The target is a DUF3168 domain-containing protein from unclassified Bacteroidota, or possibly one domain of it: MKRIYEGVAKLIQDNVFEIAWIDQDTGQLEYYTLRPGLDFPAALIDVSYTDCQNNGAGQEQRCTVEINVRLVFEVWSEANMAAPESVRDLALSFYDIIDKVRLALHARKIATGEVLYRTSVRPERREDGLKVFNMSFRCKTTEK

The starting design is a 63-residue minibinder: NPSSYRYRYRNTPPARELFRAARERNLVLMIKASKGDKEAARELKELERTMKEVIQALKRAQQ

Modelled complex:
Amino acid sequence: MKRIYEGVAKLIQDNVFEIAWIDQDTGQLEYYTLRPGLDFPAALIDVSYTDCQNNGAGQEQRCTVEINVRLVFEVWSEANMAAPESVRDLALSFYDIIDKVRLALHARKIATGEVLYRTSVRPERREDGLKVFNMSFRCKTTEK
Amino acid sequence: NPSSYRYRYRNTPPARELFRAARERNLVLMIKASKGDKEAARELKELERTMKEVIQALKRAQQ
């Protein structure tokens, strides 16, 4: 899991200068007082194994890996609230950055050799001043 | 935090400032370009190309 996380994070760091913060998703958006301790836009990465099948009689397994990338944008800062059209323009810029993350990850090989394929992009409804998109990817890996 | 990806070649004090300035300029250019400013659209493409080169140079320097 650690190597897949690091491979995904490296692709974002190397290819998307617009992302200011890359980290594991450890509940930073769920557990904060005034605001999350992140710089924005942020990418929060979660890696899980959803299907591990034995590969032969030994200890080896072939696993399906699911990767969720939460792309986190700040909407409600004083710098962004000058006028209604500025809010609309800012929101449209989020789609451009989301697309750059897609280009950096979809059909790309991470350092350990796994190839990532995007499976979904879904907005996340929130009642704080954050706009969040969940971009999900899948790959296959062999655990020895 | 040793597990945080933020402690990489982009996270040195000079690099953090460079990328912060680039992101601030990128946002301004994106807004202007969306309103039809053609000079901003050209500058936006140039910024993207420049930052790709900066990333490659920083990666080489980290060895």
């Amino acid at each position: 899991m650690k190597r897949i996380y690091e491979g995904v994070a490296k692709l974002i760091q190397d290819n998307v200068f617009e992302i200011a913060w890359i980290d594991q998703d450890t509940g930073q958006l769920e557990y904060y007082t005034l605001r999350p301790g992140l710089d924005f836009p942020a990418a929060l990465i979660d890696v899980s194994y959803t299907d591990c099948q034995n590969n032969g009689a030994g200890q080896e397994q072939r696993c399906t890996v699911e990767i969720n990338v939460r792309l986190v944008f700040e909407v409600w800062s004083e710098a962004n609230m000058a006028a209604p059209e500025s809010v609309r323009d800012l929101a449209l810029s989020f789609y451009d950055i989301i697309d750059k993350v897609r280009l950096a990850l979809h059909a790309r090989k991470i350092a350990t050799g796994e190839v990532l394929y995007r499976t979904s992009v879904r907005p996340e409804r929130r009642e704080d001043g954050l706009k969040v998109f969940n971009m999900s990817f899948r790959c296959k890996t062999t655990e020895k | 935090n040793p597990s945080s990806y933020r402690y990489r070649y982009r996270n040195t004090p000079p690099a953090r400032e460079l990328f912060r300035a680039a992101r601030e300029r990128n946002l301004v250019l994106m807004i202007k370009a969306s309103k039809g400013d053609k000079e901003a659209a050209r500058e936006l493409k140039e910024l993207e190309r420049t930052m790709k080169e900066v990333i490659q140079a920083l990666k080489r320097a980290q060895q």

The site centers on a target loop running from Val16 to Ala20. Around it lie a helix carrying Lys10, Gln13 and Asp14, a strand from Trp21 to Asp23, a loop with Phe40 and Pro41, and a helical stretch from Asp89 to Lys100. The binder meets this surface with an N-terminal loop and two helices.

All structures and binding changes here are computational predictions, not experimental observations.

## Position 8: arginine to glycine

What does p.Arg8Gly do in the binder's loop? It is expected to help. Arg8 only grazes target Gln13, and glycine does the same, so the contacts don't explain the gain. Perhaps the extra backbone freedom lets the loop settle more comfortably. The substitution is carried forward.

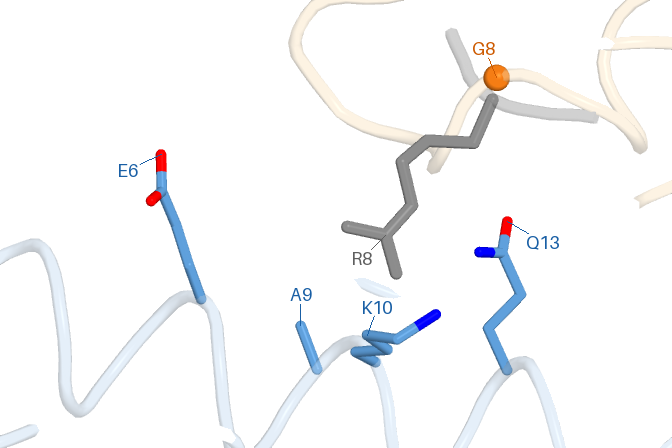
The p.Arg8Gly substitution near target Glu6, Ala9, Lys10 and Gln13, with the old side chain gray, the new residue orange and target residues blue. Throughout, dashed lines are the polar contacts of just the one model drawn; some don't hold up in repeat predictions, and the text doesn't count them.

## Position 4: serine to glycine

How does another loop glycine, p.Ser4Gly, fare? It is predicted to be tolerated, with no clear change. Ser4 has no lasting contact with the target, while Gly4 just brushes target Trp21, Ile22 and Asp23. Binder Tyr5 also loses contact with that aspartate. The best design so far keeps its serine.

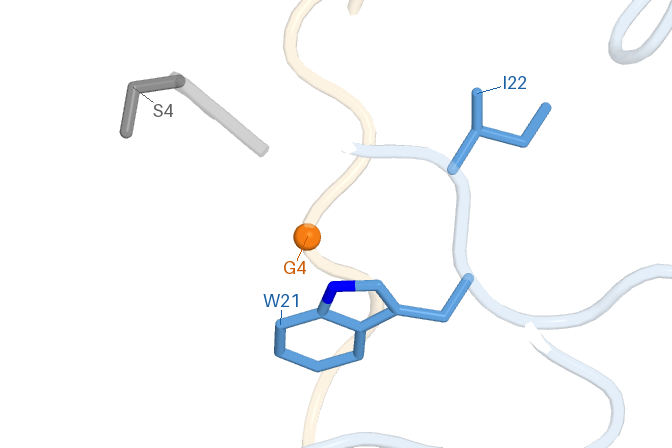
The p.Ser4Gly substitution beside target Trp21 and Ile22, with the old binder superimposed on the new pose.

## Position 23: arginine to isoleucine

What happens with p.Arg23Ile, in the binder's first helix? The calculation strongly disfavors it. Arg23 rests against target Glu18 and Ala20, whereas the mutant cannot be placed reliably on the target. A short, branched hydrocarbon may be a poor replacement for a long, positive side chain beside a glutamate. Arg23 stays.

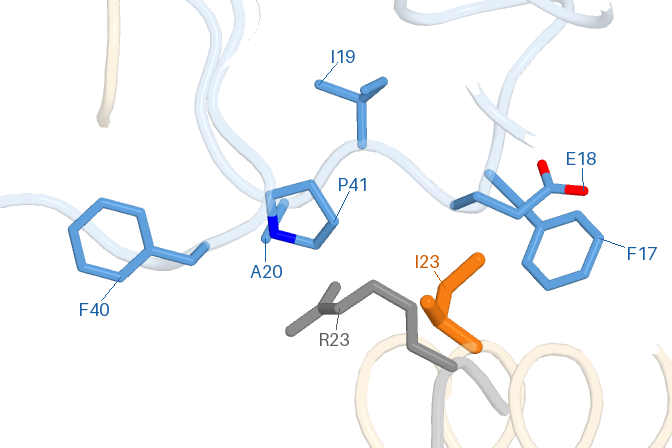
The p.Arg23Ile mutant superimposed on the earlier pose, with target Phe17 to Ala20, Phe40 and Pro41.

## Position 23: arginine to lysine

And p.Arg23Lys, which keeps the charge? It is predicted to be very damaging. The lysine leaves target Glu18 and Ala20 to hydrogen-bond with the backbone of target Phe40 and lean on Pro41, and binder Tyr5 shifts its contacts too. Both mutants at this position suggest that arginine's reach and flat guanidinium group matter, and that charge alone is insufficient. The lysine is dropped.

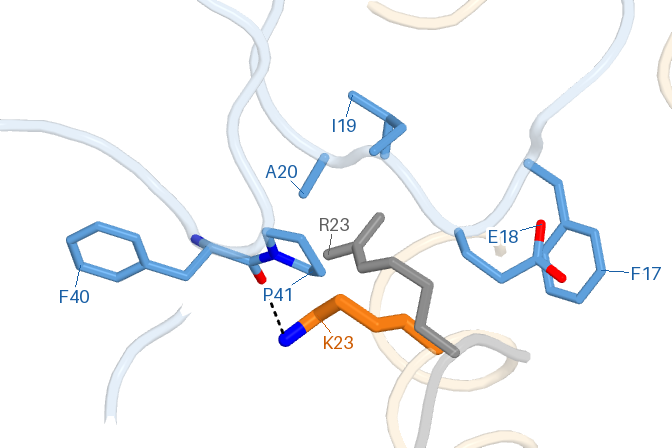
The p.Arg23Lys substitution among target Phe17 to Ala20, Phe40 and Pro41.

## Position 26: asparagine to serine

What comes of shortening a first-helix side chain with p.Asn26Ser? This mutant is superior by the score. Asn26 lies against target Phe17; serine keeps that contact and also touches and hydrogen-bonds to target Glu18. A small hydroxyl plausibly suits the space beside that carboxylate.

Elsewhere, binder Met30 gains contact with target Lys100, and binder Tyr5 trades target Asp23 for Gln13. Binder Glu48 now sits near target Glu18, a possible repulsion. The mutant becomes the best design so far.

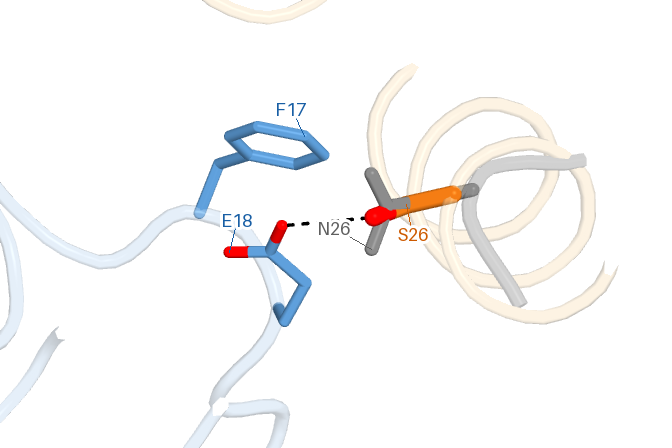
The p.Asn26Ser substitution with target Phe17 and Glu18.

## Position 10: arginine to tryptophan

How does the binder's loop take p.Arg10Trp? The substitution is expected to hurt. Arg10 hydrogen-bonds to the target backbone at Gln13, Phe17 and Ile19. Tryptophan preserves the packing against Gln13 but makes none of those bonds, probably because an indole cannot match arginine's fan of hydrogen-bond donors. Arg10 is retained.

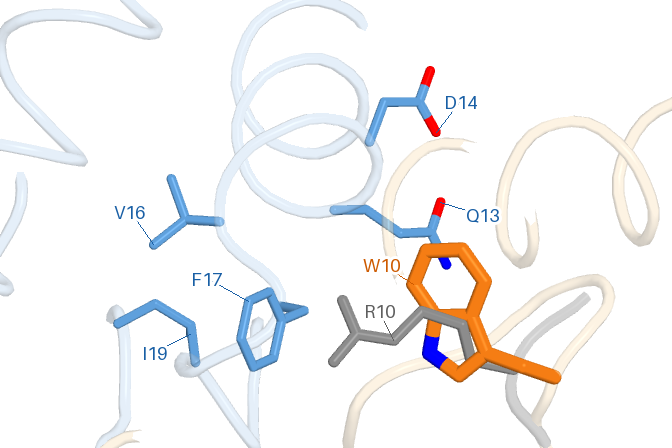
The p.Arg10Trp substitution with target Gln13, Asp14, Val16, Phe17 and Ile19.

## Position 19: phenylalanine to leucine

What is the effect of p.Phe19Leu in the first helix? The mutant is far inferior by the score. Binder Phe19 sits against target Phe17, which leucine scarcely reaches, and binder Ser26 stops packing against target Glu18. Being hydrophobic seems insufficient here without the size and flat face of the ring. Phe19 stays.

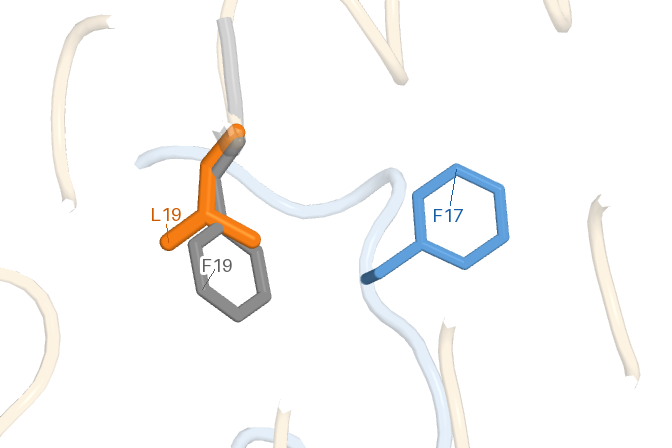
The p.Phe19Leu substitution next to target Phe17.

## Positions 5 and 10: tryptophan and histidine

What if the loop receives p.Tyr5Trp and p.Arg10His together? The calculation disfavors the pair. Binder Tyr5 touches target Gln13, Ala20, Trp21 and Ile22. Tryptophan instead lies against the target's own Tyr5, Glu6 and Ala9, while its backbone hydrogen-bonds to target Gln13 and the backbone of Ile22.

Binder His10 gives up arginine's hydrogen bonds and finds no stable contact. That loss could outweigh the new interactions, but the effects cannot be separated. Neither substitution is kept.

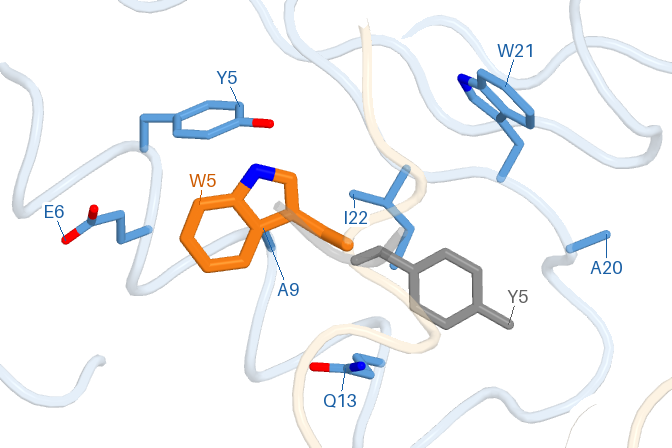
The p.Tyr5Trp substitution with target Tyr5, Glu6, Ala9, Gln13 and Ala20 to Ile22.

## Position 9: tyrosine to phenylalanine

What follows when p.Tyr9Phe removes a hydroxyl from the loop? The change is predicted to be damaging. Binder Tyr9 rests on target Gln13 and hydrogen-bonds to its backbone and to Asp14. Phenylalanine holds no consistent contact, suggesting that the hydroxyl helps tether the ring. A hydrogen bond appears between binder Lys52 and target Asn15, but the mutant is set aside.

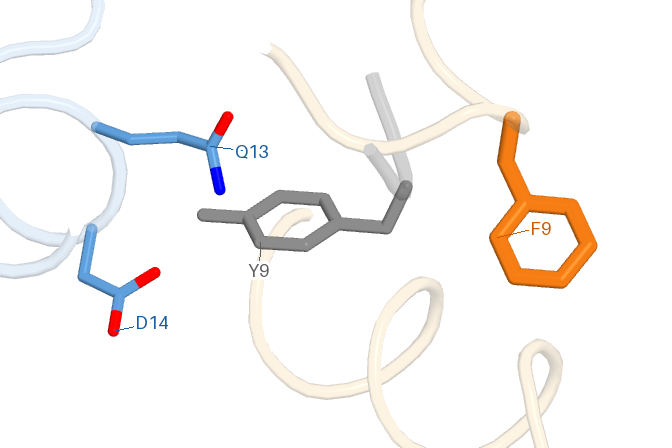
The p.Tyr9Phe substitution with target Gln13 and Asp14.

## Position 47: leucine to valine

How does the second helix respond to p.Leu47Val? It is expected to hurt a great deal. Binder Leu47 is among the side chains surrounding target Phe17, and with valine the model finds no dependable arrangement of the complex. Valine is shorter and less suited to helices, and either property could contribute. Leu47 remains.

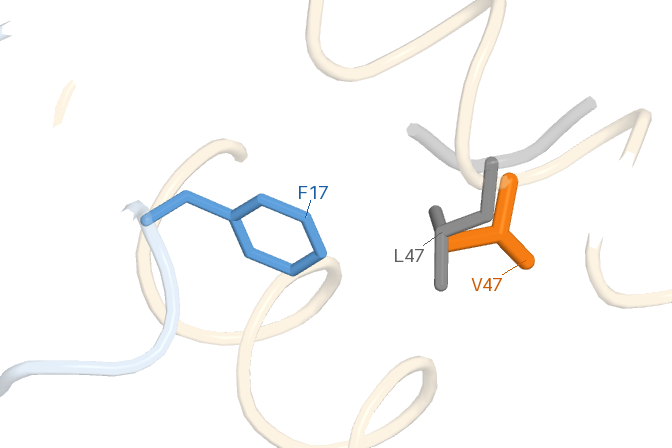
The p.Leu47Val mutant overlaid on the earlier pose, beside target Phe17.

## Position 59: lysine to histidine

What about p.Lys59His, toward the end of the second helix? This mutant is inferior by the score. Binder Lys59 forms a salt bridge with target Asp14, although it also lies near the positive target Lys10. Histidine hydrogen-bonds to both, but the salt bridge goes, as does the packing of binder Tyr5 on target Gln13 and binder Met30 on target Ser93. The charge pair may be worth the nearby repulsion, and Lys59 is kept.

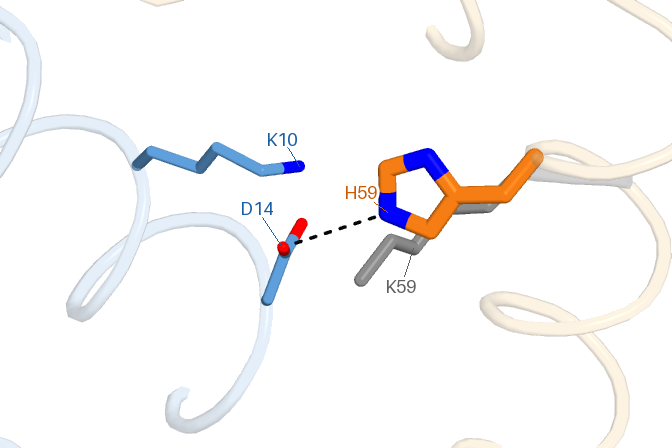
The p.Lys59His substitution with target Lys10 and Asp14.

## Position 22: alanine to tryptophan

What does added bulk do in the first helix, with p.Ala22Trp? The calculation heavily disfavors it. The methyl group of binder Ala22 meets target Phe17 directly, and the mutant has no trustworthy placement. There is probably too little room for an indole, so alanine stays.

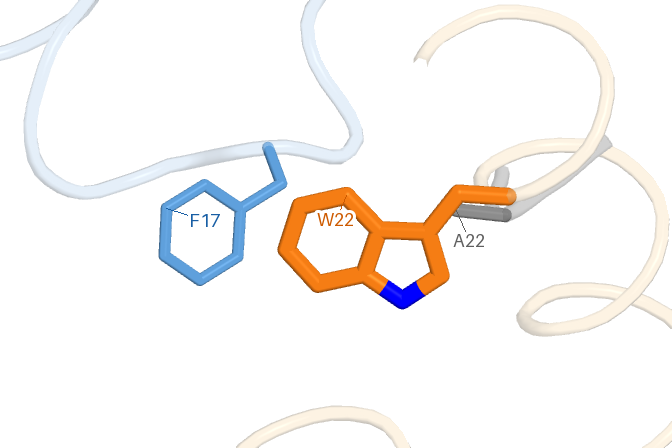
The p.Ala22Trp substitution next to target Phe17.

## Position 6: arginine to glycine

What happens when p.Arg6Gly removes a side chain from the loop? The result is about equal by the score. Binder Arg6 leans on target Trp21, while glycine makes no persistent contact, so that interaction appears to contribute little. The best design so far is unchanged.

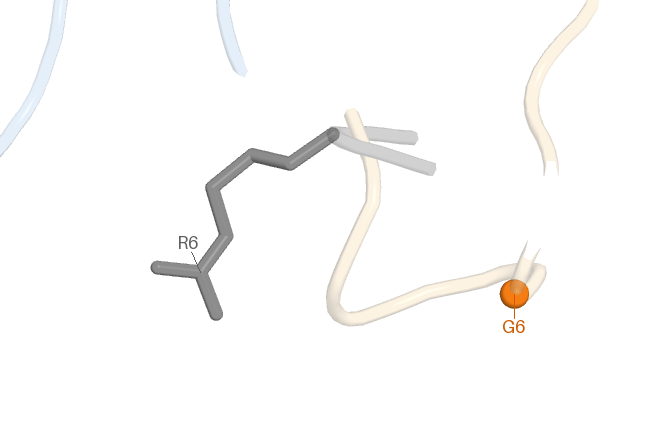
The p.Arg6Gly substitution, with the old binder overlaid on the new pose and no target residue near enough to draw.

## Positions 9 and 10: two phenylalanines

How do p.Tyr9Phe and p.Arg10Phe behave together in the loop? They are predicted to be severely damaging. Binder Phe9 touches target Gln13 and Ile22, and Phe10 only skims Gln13. The hydrogen bonds from both original residues vanish, and binder Met30 loses target Ser93. The penalty exceeds that of p.Tyr9Phe alone, suggesting an added cost from replacing arginine. Both substitutions are discarded.

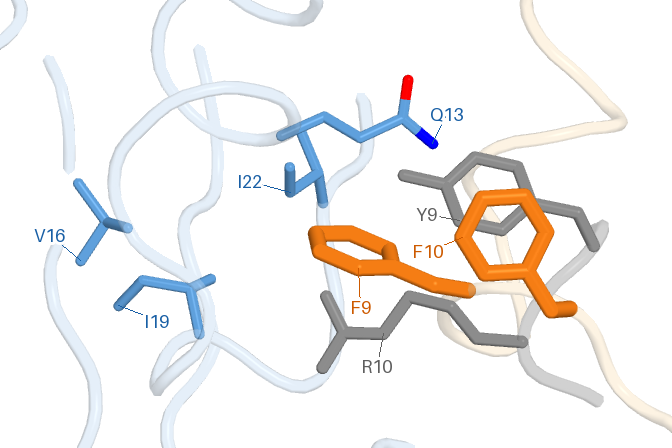
The p.Tyr9Phe and p.Arg10Phe substitutions with target Gln13, Val16, Ile19 and Ile22, the old binder superimposed on the new pose.

## Position 51: methionine to leucine

What does the hydrophobic swap p.Met51Leu do in the second helix? It is expected to hurt badly. Both residues contact target Phe17, and the only packing lost is between binder Ser26 and target Glu18, so the contacts hardly account for so large an effect. Flexible, unbranched methionine may fit the ring in a way that leucine cannot. Met51 is retained.

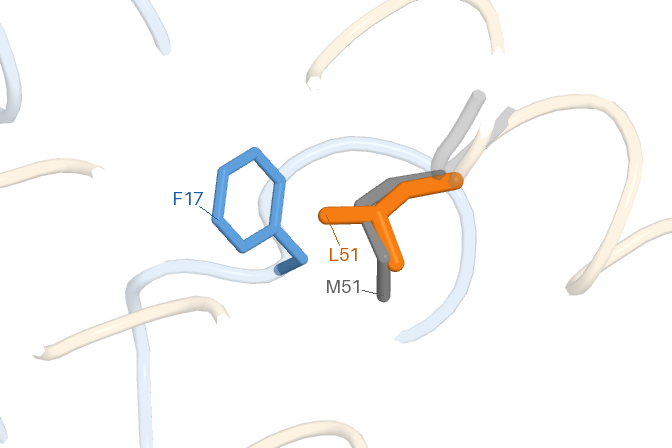
The p.Met51Leu substitution beside target Phe17.

## Positions 19 and 55: isoleucine and phenylalanine

What if the helices trade residue types, through p.Phe19Ile and p.Ile55Phe? The mutant is greatly inferior by the score. Beforehand, binder Phe19 contacts target Phe17 and binder Ile55 contacts target Asp14; afterward, the complex is too uncertain to interpret. The result is consistent with p.Phe19Leu, though either substitution could be responsible. Neither is carried forward.

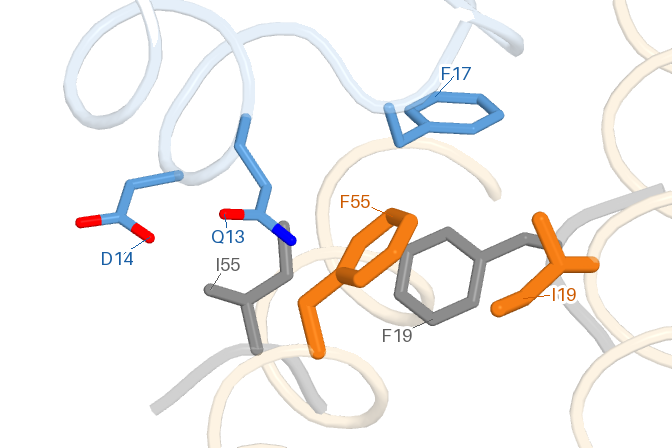
The p.Phe19Ile and p.Ile55Phe substitutions with target Gln13, Asp14 and Phe17.

## Positions 27 and 48: methionine and asparagine

What comes of p.Leu27Met in the first helix with p.Glu48Asn in the second? The pair is predicted to be advantageous. Binder Leu27 touches target Leu90, whereas methionine settles among target Pro41, Ser93 and Ile97. Binder Glu48 forms a salt bridge with target Lys100 but lies near the negative target Glu18. Neutral asparagine hydrogen-bonds to that lysine without bringing like charges together.

Binder Ser34 also gains contact with target Leu92, while binder Met30 loses target Lys100. Better packing, less repulsion or both could explain the gain, since neither substitution is tested alone. Both are kept.

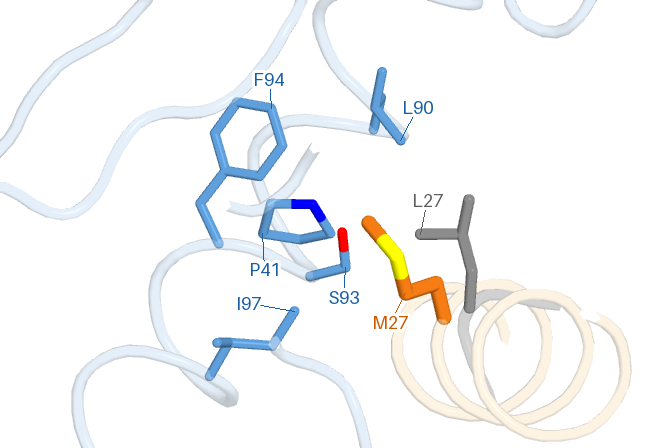
The p.Leu27Met substitution with target Pro41, Leu90, Ser93, Phe94 and Ile97.

## What this target wants

The best design overall combines p.Arg8Gly, p.Asn26Ser, p.Leu27Met and p.Glu48Asn. It is far superior to the starting design by the score, and its interface is predicted with confidence.

Its sequence is: NPSSYRYGYRNTPPARELFRAARERSMVLMIKASKGDKEAARELKELNRTMKEVIQALKRAQQ

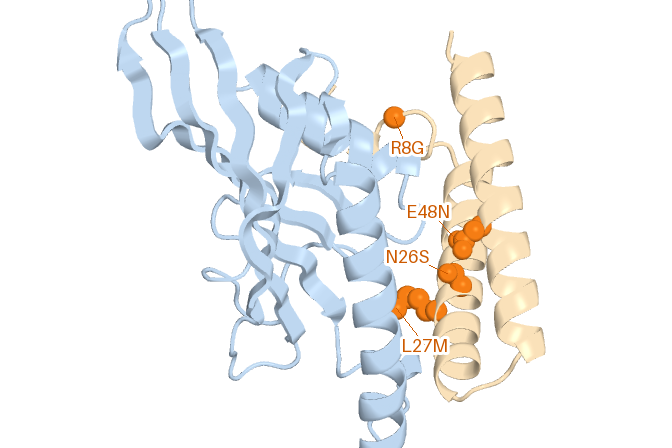
The whole final complex, with the target pale blue, the binder pale orange and side chains that differ from the start as orange spheres.

The predictions favor a closely fitted hydrophobic pocket around target Phe17. On the binder, that means an aromatic ring at 19, a small residue at 22, leucine at 47 and methionine at 51. Added bulk at 22 and even conservative swaps at the other positions carry large predicted penalties.

Around that pocket, the calculation prefers specific polar partners. Binder Tyr9 and Arg10 supply hydrogen bonds to target Asp14 and the nearby backbone, and rings that give up those bonds are best avoided. Beside target Glu18, the favored binder residues are arginine at 23, where even lysine is disfavored, and a small hydrogen-bonding serine at 26. Lysine at 59 is preferred to histidine opposite target Asp14.

Toward the target's helical stretch, the predictions favor a flexible hydrophobic side chain at binder position 27 together with a neutral amide at 48, between the opposite charges of target Glu18 and Lys100. The clearest freedom lies in the binder's loop, where glycine is predicted to be tolerated at 4 and 6 and to help at 8.